# A nanobody at the tryptophan site of a LuxR family regulator

A lone tryptophan sat near the start of a helix in the target, a regulatory LuxR family protein from Enterobacteriaceae. An isoleucine preceded it, and a glutamate lay one turn further along.

Target sequence: MDVLINGSLNNCHKLFPELTIWQLEIMVLYSAGLTQKEIASIKKISKQAVSKALNDSKDRYHLENLESIRYVFIARRLSHIPF

Starting nanobody: QVQLVESGGGSVQAGGSLRLSCAASGRTSSIYLMAWFRQAPGKERENVAVISVDSGLTYYAESVKGRFTISRDNAKNTVYLQMNSLKPEDTAVYYCAAARRDGYYDRRAKDYAYWGQGTQVTVSS

Computed backbone of the complex, before any changes:
């Protein structure tokens, strides 16, 4: 249920092996519905750093916009959840 | 201003096990990643394993996957490397390293701002 549980995050990393740990953690929070400002507060970093991580992730998967990150993350997670 | 101190190195026969420890002190709230690197004589320093302070997410080099385990004790600001099924090729100086929260990358030595002095691991055949 909590996608930040260690075992669950390692399974997410297997689905997105191209991402750094930094990018994956930020993508998970973004895909959970947090705003970039909320992510920046939780991670104790600048909003610019959050935006960079999200845009680099978007570019690595050749997506046109940040909303597509959420769809890709959800789709891969749903296709790998037992049940 | 973070100080890293490694311990637990030594000599062991092939197939044996060792556990390295790295204690962090100072401004540890600025640390985002902790990692182990190693450097064999005449070779470049290479990443062995990484752990995120925030999530506990880990990364392992292919050469150690399944044999080495990185873990962290948040209460003690200490990171461990459990090394099992050791091979002579694992012989190296092992370094603990830490990256700041303003870092973006996770696997290159230049991404790490703080380093320990290193601890020798020697695996005899």
């Amino acid at each position: 249920m909590d996608v930040l549980i260690n075992g669950s995050l390692n399974n997410c990393h297997k689905l997105f092996p191209e991402l750094t740990i930094w990018q994956l953690e930020i993508m998970v929070l973004y895909s959970a519905g947090l705003t970039q400002k909320e992510i920046a507060s939780i991670k104790k970093i600048s909003k610019q750093a959050v935006s960079k991580a999200l845009n680099d992730s978007k570019d690595r998967y050749h997506l046109e916009n940040l909303e597509s990150i959420r769809y890709v993350f959800i789709a891969r997670r749903l296709s790998h959840i037992p049940f | 201003q973070v100080q890293l101190v490694e311990s637990g190195g030594g000599s062991v026969q092939a197939g044996g096990s060792l556990r390295l420890s790295c204690a962090a002190s100072g401004r540890t709230s600025s640390i985002y990643l902790m990692a182990w690197f190693r450097q064999a004589p005449g070779k470049e320093r290479e990443n062995v394993a990484v752990i995120s302070v925030d999530s506990g997410l880990t990364y392992y080099a292919e050469s150690v996957k399944g044999r080495f385990t990185i873990s962290r004790d948040n209460a003690k600001n200490t990171v461990y490397l459990q090394m099992n099924s050791l091979k002579p090729e694992d012989t190296a100086v092992y370094y603990c390293a830490a990256a700041r929260r303003d870092g973006y990358y996770d696997r290159r030595a230049k991404d790490y701002a703080y380093w320990g002095q290193g601890t020798q691991v020697t695996v005899s055949s």

Numbering ran sequentially along each chain, without an antibody scheme. Every structure and change in binding described here was predicted, and none was measured. Each round began from the parent, meaning the best design up to that point.

## CDR1 and CDR3 at the start of the helix

Round 1 combined Tyr32Phe with Asp106Gly in the binder and was predicted to weaken binding greatly. In the parent, Tyr32 of CDR1 rested against target Trp22 and Glu25, hydrogen bonding to Glu25 and the Trp22 backbone. Asp106 of CDR3 lay against target Thr20 and Ile21 and bonded to the Ile21 backbone. Both replacements removed hydrogen-bonding groups, but the variant could not be placed reliably, and neither could be blamed alone.

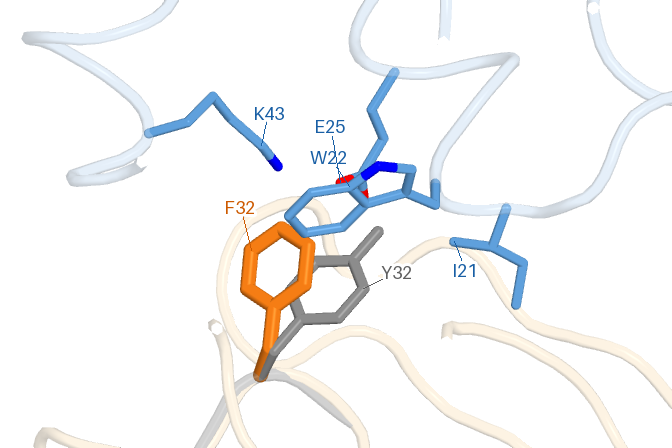
Tyr32Phe overlaid on the parent's pose near target Trp22 and Glu25, with the old side chain gray, the new one orange and target residues blue. These views use one predicted model apiece and draw its polar contacts as dashes; a bond that most other predictions lack is treated as absent in the text.

In round 2, Tyr32Lys alone was expected to reduce affinity sharply. A flexible, charged chain replaced the ring that had touched target Trp22 and Glu25. Repulsion from nearby target Lys43 was one possible cause, though no dependable structure emerged to support it.

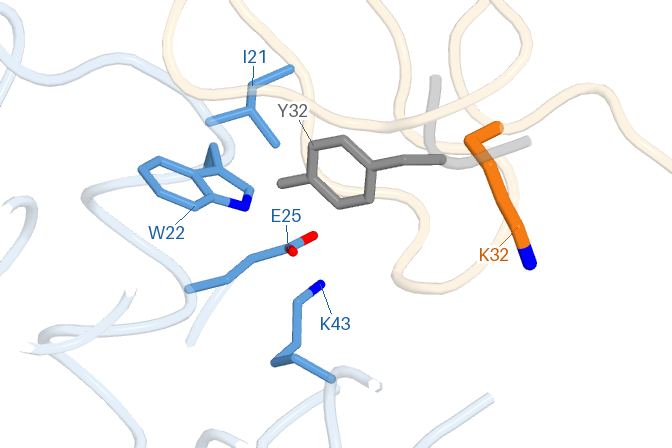
Tyr32Lys beside target Ile21, Trp22, Glu25 and Lys43.

Asp106Asn, in round 3, was predicted to weaken binding. Its new contacts were uncertain, but asparagine kept roughly the shape of aspartate while dropping the charge. Backbone NH groups at the start of a helix often favor a carboxylate, which suggested that charge mattered to the bond with target Ile21.

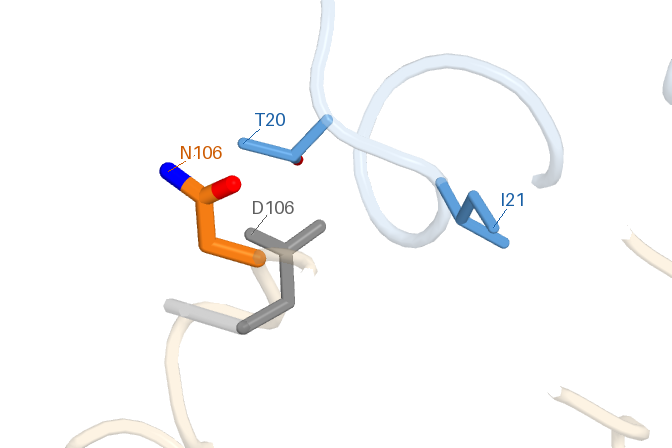
Asp106Asn next to target Thr20 and Ile21.

Round 4 paired Tyr32Asn with Asp106Glu and left predicted affinity about the same, so the parent stayed. Binder Asn32 still touched target Trp22 but lacked the tyrosine's hydrogen bonds. Glu106 reproduced the aspartate's contacts, including the bond to the target Ile21 backbone. Either acid apparently served, and the tyrosine was dispensable in this combination.

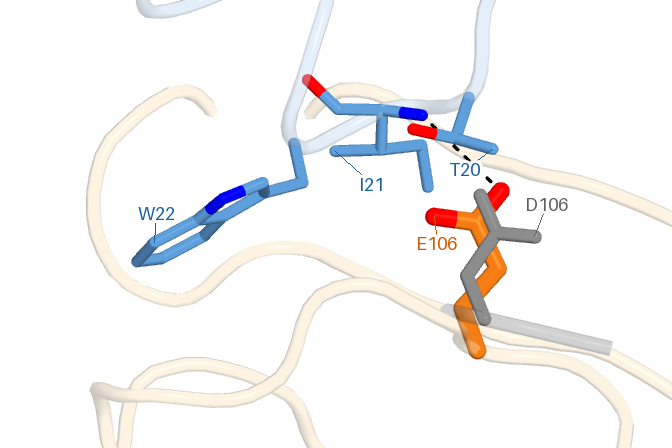
Asp106Glu with target Thr20, Ile21 and Trp22.

## CDR2 and CDR3 around target Glu25 and Ile21

Ser52Thr and Ser55Thr, made together in round 5, were expected to enhance affinity and were carried forward. Both CDR2 serines had hydrogen bonded to target Glu25. In a shifted pose, Thr52 simply leaned on that glutamate, while Thr55 kept the bond, reached target Leu29 and paired its backbone with those of target Ile5 and Asn6. Binder Leu57 moved from target His13 and Ile21 toward Gly7 and Glu25. Threonine favors an extended backbone, which may have encouraged the pairing, although the two replacements were never separated.

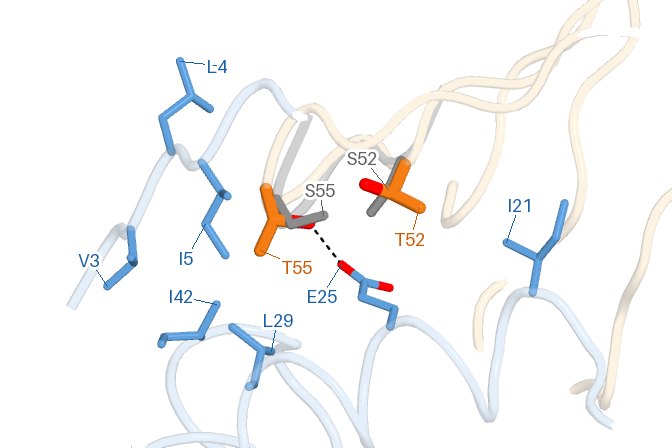
Ser52Thr and Ser55Thr near target Ile5, Glu25 and Leu29, with the old binder overlaid on the new pose.

Round 6 introduced Arg107Glu, which was predicted to weaken binding. The binder's arginine had bonded to target His13 and touched Ile21. Glutamate met target Thr20 instead, and binder Tyr104 lost its own contact there. Placing a second negative charge beside binder Asp106 may have unsettled the loop.

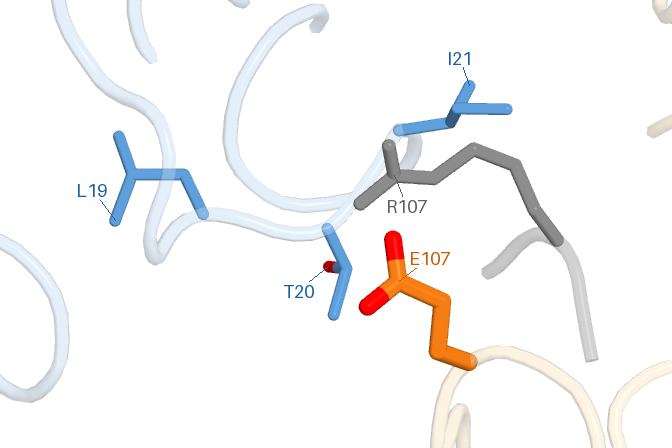
Arg107Glu near target Leu19, Thr20 and Ile21, with the old binder superimposed on the new pose.

For Asp106Ile in round 7, a large reduction in affinity was expected. No trustworthy pose was obtained, but a hydrocarbon side chain could not have kept the aspartate's hydrogen bond to the target Ile21 backbone. This fitted a preference for an acid there.

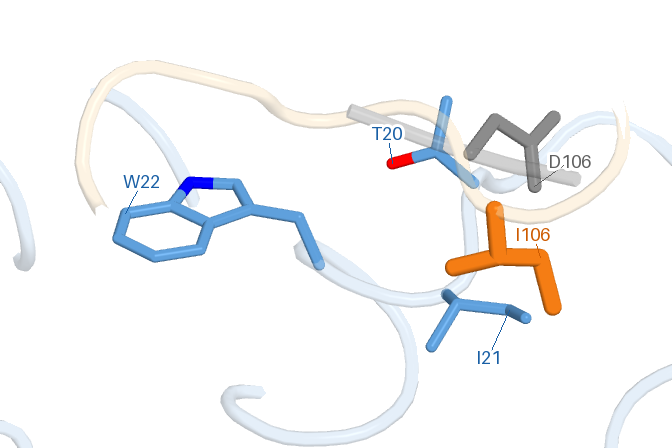
Asp106Ile laid onto the parent's pose beside target Thr20, Ile21 and Trp22.

Round 8, Asp54Tyr with Arg107Gln, was predicted to leave binding essentially unchanged, and neither replacement was kept. Binder Tyr54 lay against target Lys43 and Lys44, where aspartate had formed salt bridges, and Gln107 only grazed target His13 and Ile21. Binder Arg101 switched its hydrogen bond from the backbone of target Lys43 to that of Lys44. Either the lost interactions were worth little, or gains offset them.

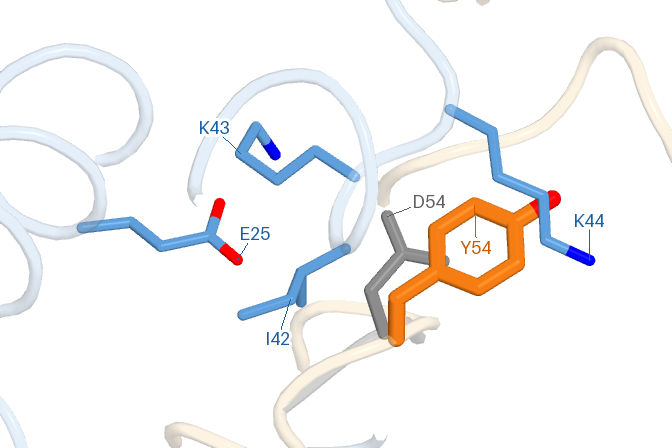
Asp54Tyr among target Glu25, Ile42, Lys43 and Lys44.

## CDR2 along the target's N-terminal loop

Thr58Ile and Arg107Ser in round 9 were expected to reduce affinity substantially. Binder Thr58 had paired its backbone with target Gly7 and Leu9, and its side chain had also bonded to the Gly7 backbone. Isoleucine lacked the necessary hydroxyl. However, the arginine that contacted target His13 was removed too, and the uncertain structure left the cause open.

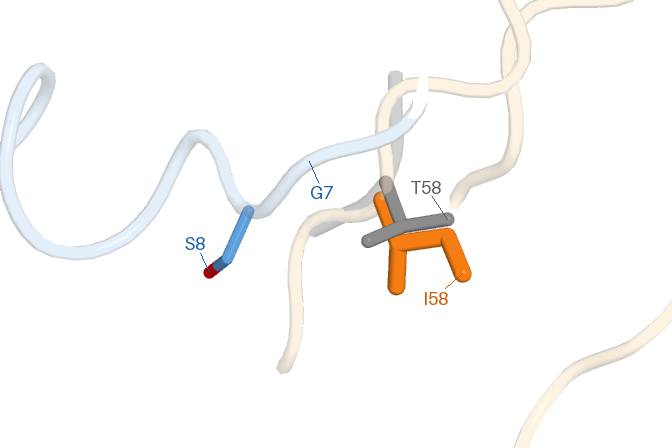
Thr58Ile beside target Gly7 and Ser8.

Round 10 joined Thr58Asn to Asp106Trp, and much weaker binding was predicted. The variant had no reliable placement. Exchanging the acid at the target Ile21 backbone for a bulky ring might have been enough, so the result said little about asparagine beside target Gly7.

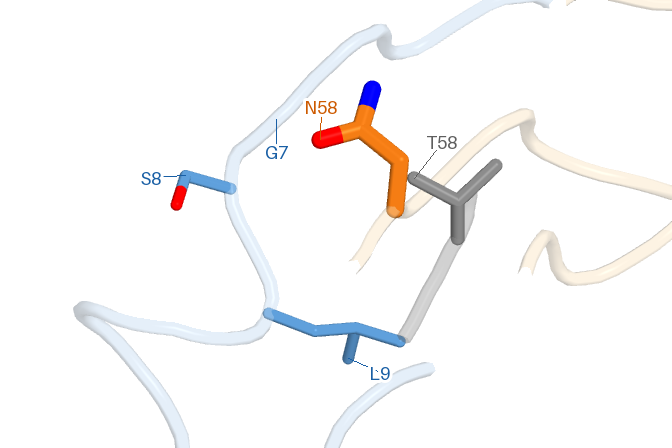
Thr58Asn alongside target Gly7, Ser8 and Leu9.

In round 11, Thr52Tyr with Leu57Tyr was predicted to weaken binding severely. Binder Thr52 had touched target Glu25, while Leu57 nestled among target Ile5, Gly7, Leu9 and Glu25. Two large rings plausibly overcrowded this region, although their contacts could not be established.

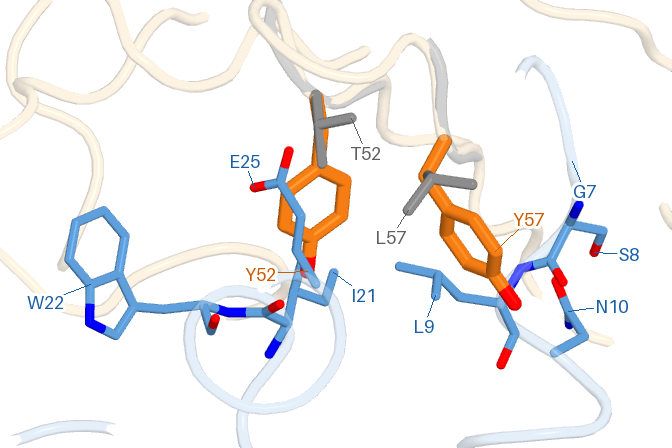
Thr52Tyr and Leu57Tyr overlaid on the parent's pose near target Gly7, Leu9, Ile21 and Glu25.

## The surface around target Trp22

Round 12 brought Tyr32Gly and Arg107Asn, which were expected to enhance affinity greatly and gave the new parent. Both positions gave up contacts: Gly32 retained none of the tyrosine's hold on target Trp22, Glu25 and Lys43, and Asn107 lost the bond to target His13 and merely brushed Ile21. Elsewhere, binder Tyr105 gained contact with target Ile21 and a backbone hydrogen bond with Trp22, while binder Leu57 reached target Val28. Removing one tyrosine may have let another settle against the helix, but neither replacement could be credited alone.

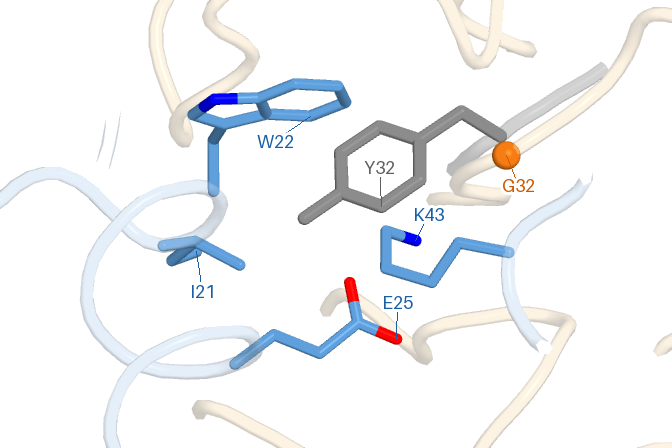
Tyr32Gly near target Ile21, Trp22, Glu25 and Lys43.

Tyr105Asp followed in round 13 and was predicted to weaken binding. The binder's tyrosine had covered target Ile21 and Trp22 and hydrogen bonded to Glu25, Lys43 and the Trp22 backbone. Aspartate scarcely reached target Thr20, and binder Val50 lost touch with target Ile21. A short acid seemed unable to span this partly hydrophobic, partly charged surface.

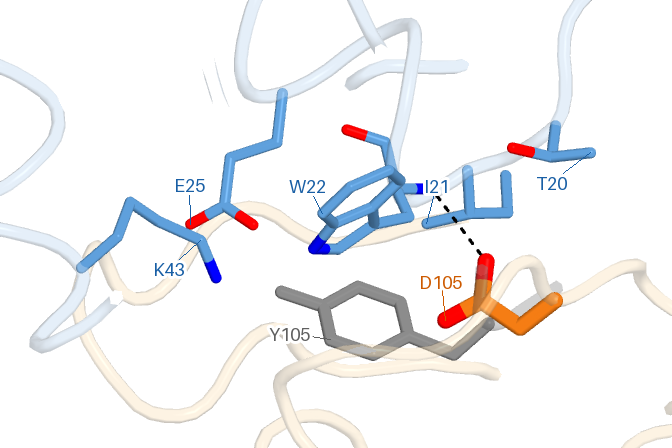
Tyr105Asp with target Thr20, Ile21, Trp22, Glu25 and Lys43.

With Leu57Ile and Tyr105Ile, round 14 was expected to reduce affinity steeply. Position 105 lost the ring and hydroxyl it had used against target Trp22 and Glu25. Branching closer to the backbone at position 57 may also have spoiled the fit among target Ile5, Leu9 and Val28. No credible pose was available to distinguish these explanations.

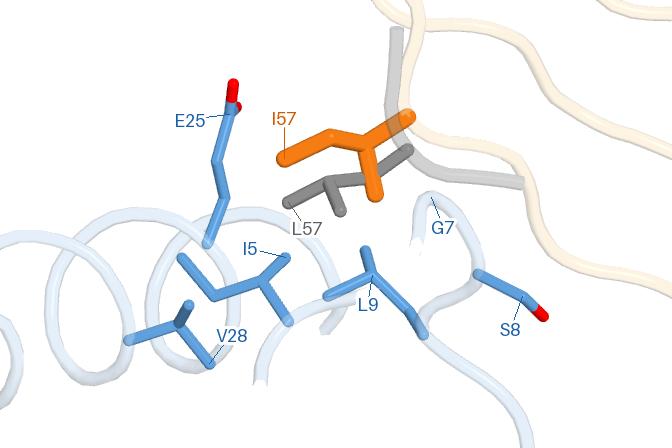
Leu57Ile among target Ile5, Gly7, Leu9, Glu25 and Val28.

## Between the target's N-terminus and its lysine pair

Asp54Arg, alone in round 15, was predicted to strengthen binding and entered the parent. The binder's aspartate had formed a salt bridge with target Lys43 but sat close to the similarly charged Glu25. Arginine stretched along target Asp2, Lys43 and Lys44 and paired its backbone with Val3. Binder Arg101 moved its bond from the target Lys43 backbone to that of Lys44 and no longer crowded the Lys44 charge. Wider contact and reduced repulsion probably outweighed the lost salt bridge.

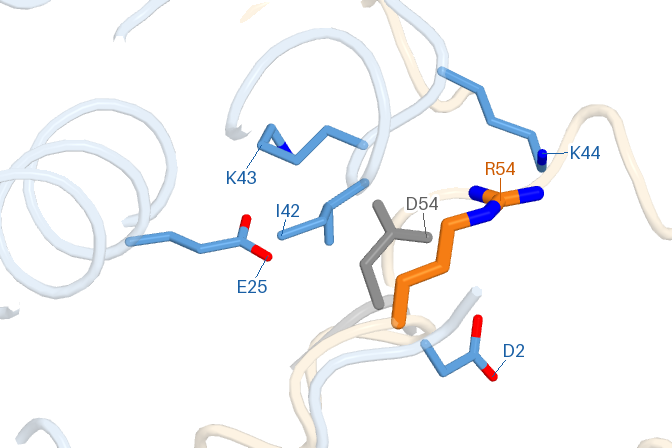
Asp54Arg near target Asp2, Glu25, Lys43 and Lys44.

Round 16 combined Leu57Ala with Tyr105Arg and was expected to reduce affinity greatly. Binder Ala57 still touched target Leu9 and Glu25 but fell short of Ile5, Gly7 and Val28. Arg105 lost the tyrosine's contacts and approached the positive charge of target Lys52, while binder Arg54 let go of target Asp2 and Val3. New contacts from binder Leu33 to target Trp22 and from binder Thr55 to target Glu25 apparently did not compensate.

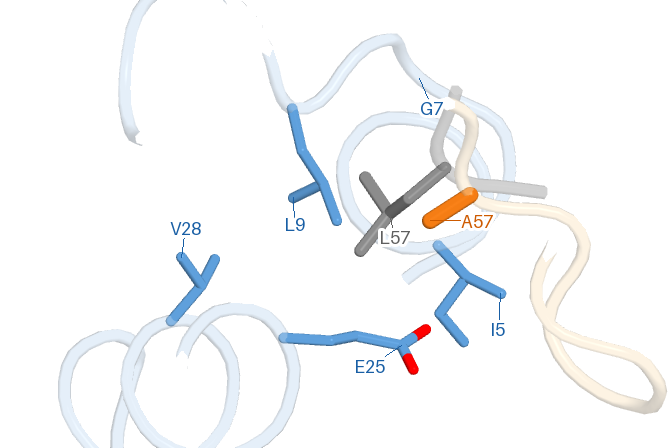
Leu57Ala beside target Ile5, Gly7, Leu9, Glu25 and Val28.

## The whole interface

The best design came from round 15 and carried Tyr32Gly, Ser52Thr, Asp54Arg, Ser55Thr and Arg107Asn. It was predicted to bind far more strongly than the starting nanobody, and its interface was modelled with confidence.

Final sequence: QVQLVESGGGSVQAGGSLRLSCAASGRTSSIGLMAWFRQAPGKERENVAVITVRTGLTYYAESVKGRFTISRDNAKNTVYLQMNSLKPEDTAVYYCAAARRDGYYDNRAKDYAYWGQGTQVTVSS

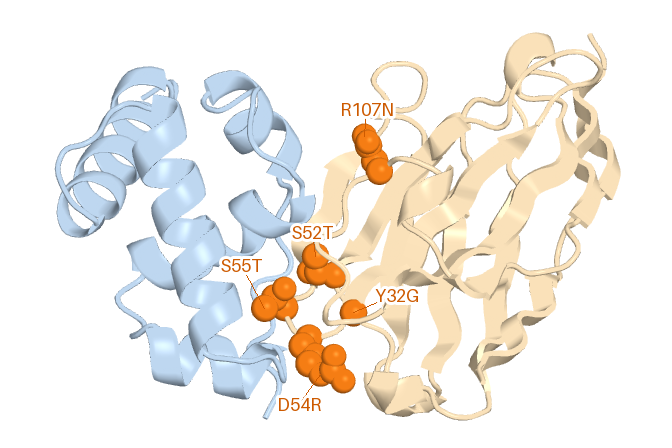
The final complex, with the target pale blue, the binder pale orange and side chains that differ from the start as orange spheres.

The predictions favored a binder that held two neighboring surfaces. In CDR2, Arg54, Thr55 and Thr58 paired their backbones with the target's N-terminal loop, a compact Thr52 rested on target Glu25, and Leu57 filled the space among target Ile5, Leu9 and Val28. In CDR3, they favored tyrosine at 105, to cover target Ile21 and Trp22 while bonding to Glu25 and Lys43, and an acid at 106 for the start of the helix. Glycine at 32 and asparagine at 107 were preferred as a pair, despite making little contact themselves.

The clearest choices to avoid in the binder were lysine at 32, aspartate at 105, glutamate at 107 and loss of the acid at 106. Every variant that replaced Leu57 or Thr58 was also predicted to bind much more weakly, although each carried a second replacement that may have shared the blame.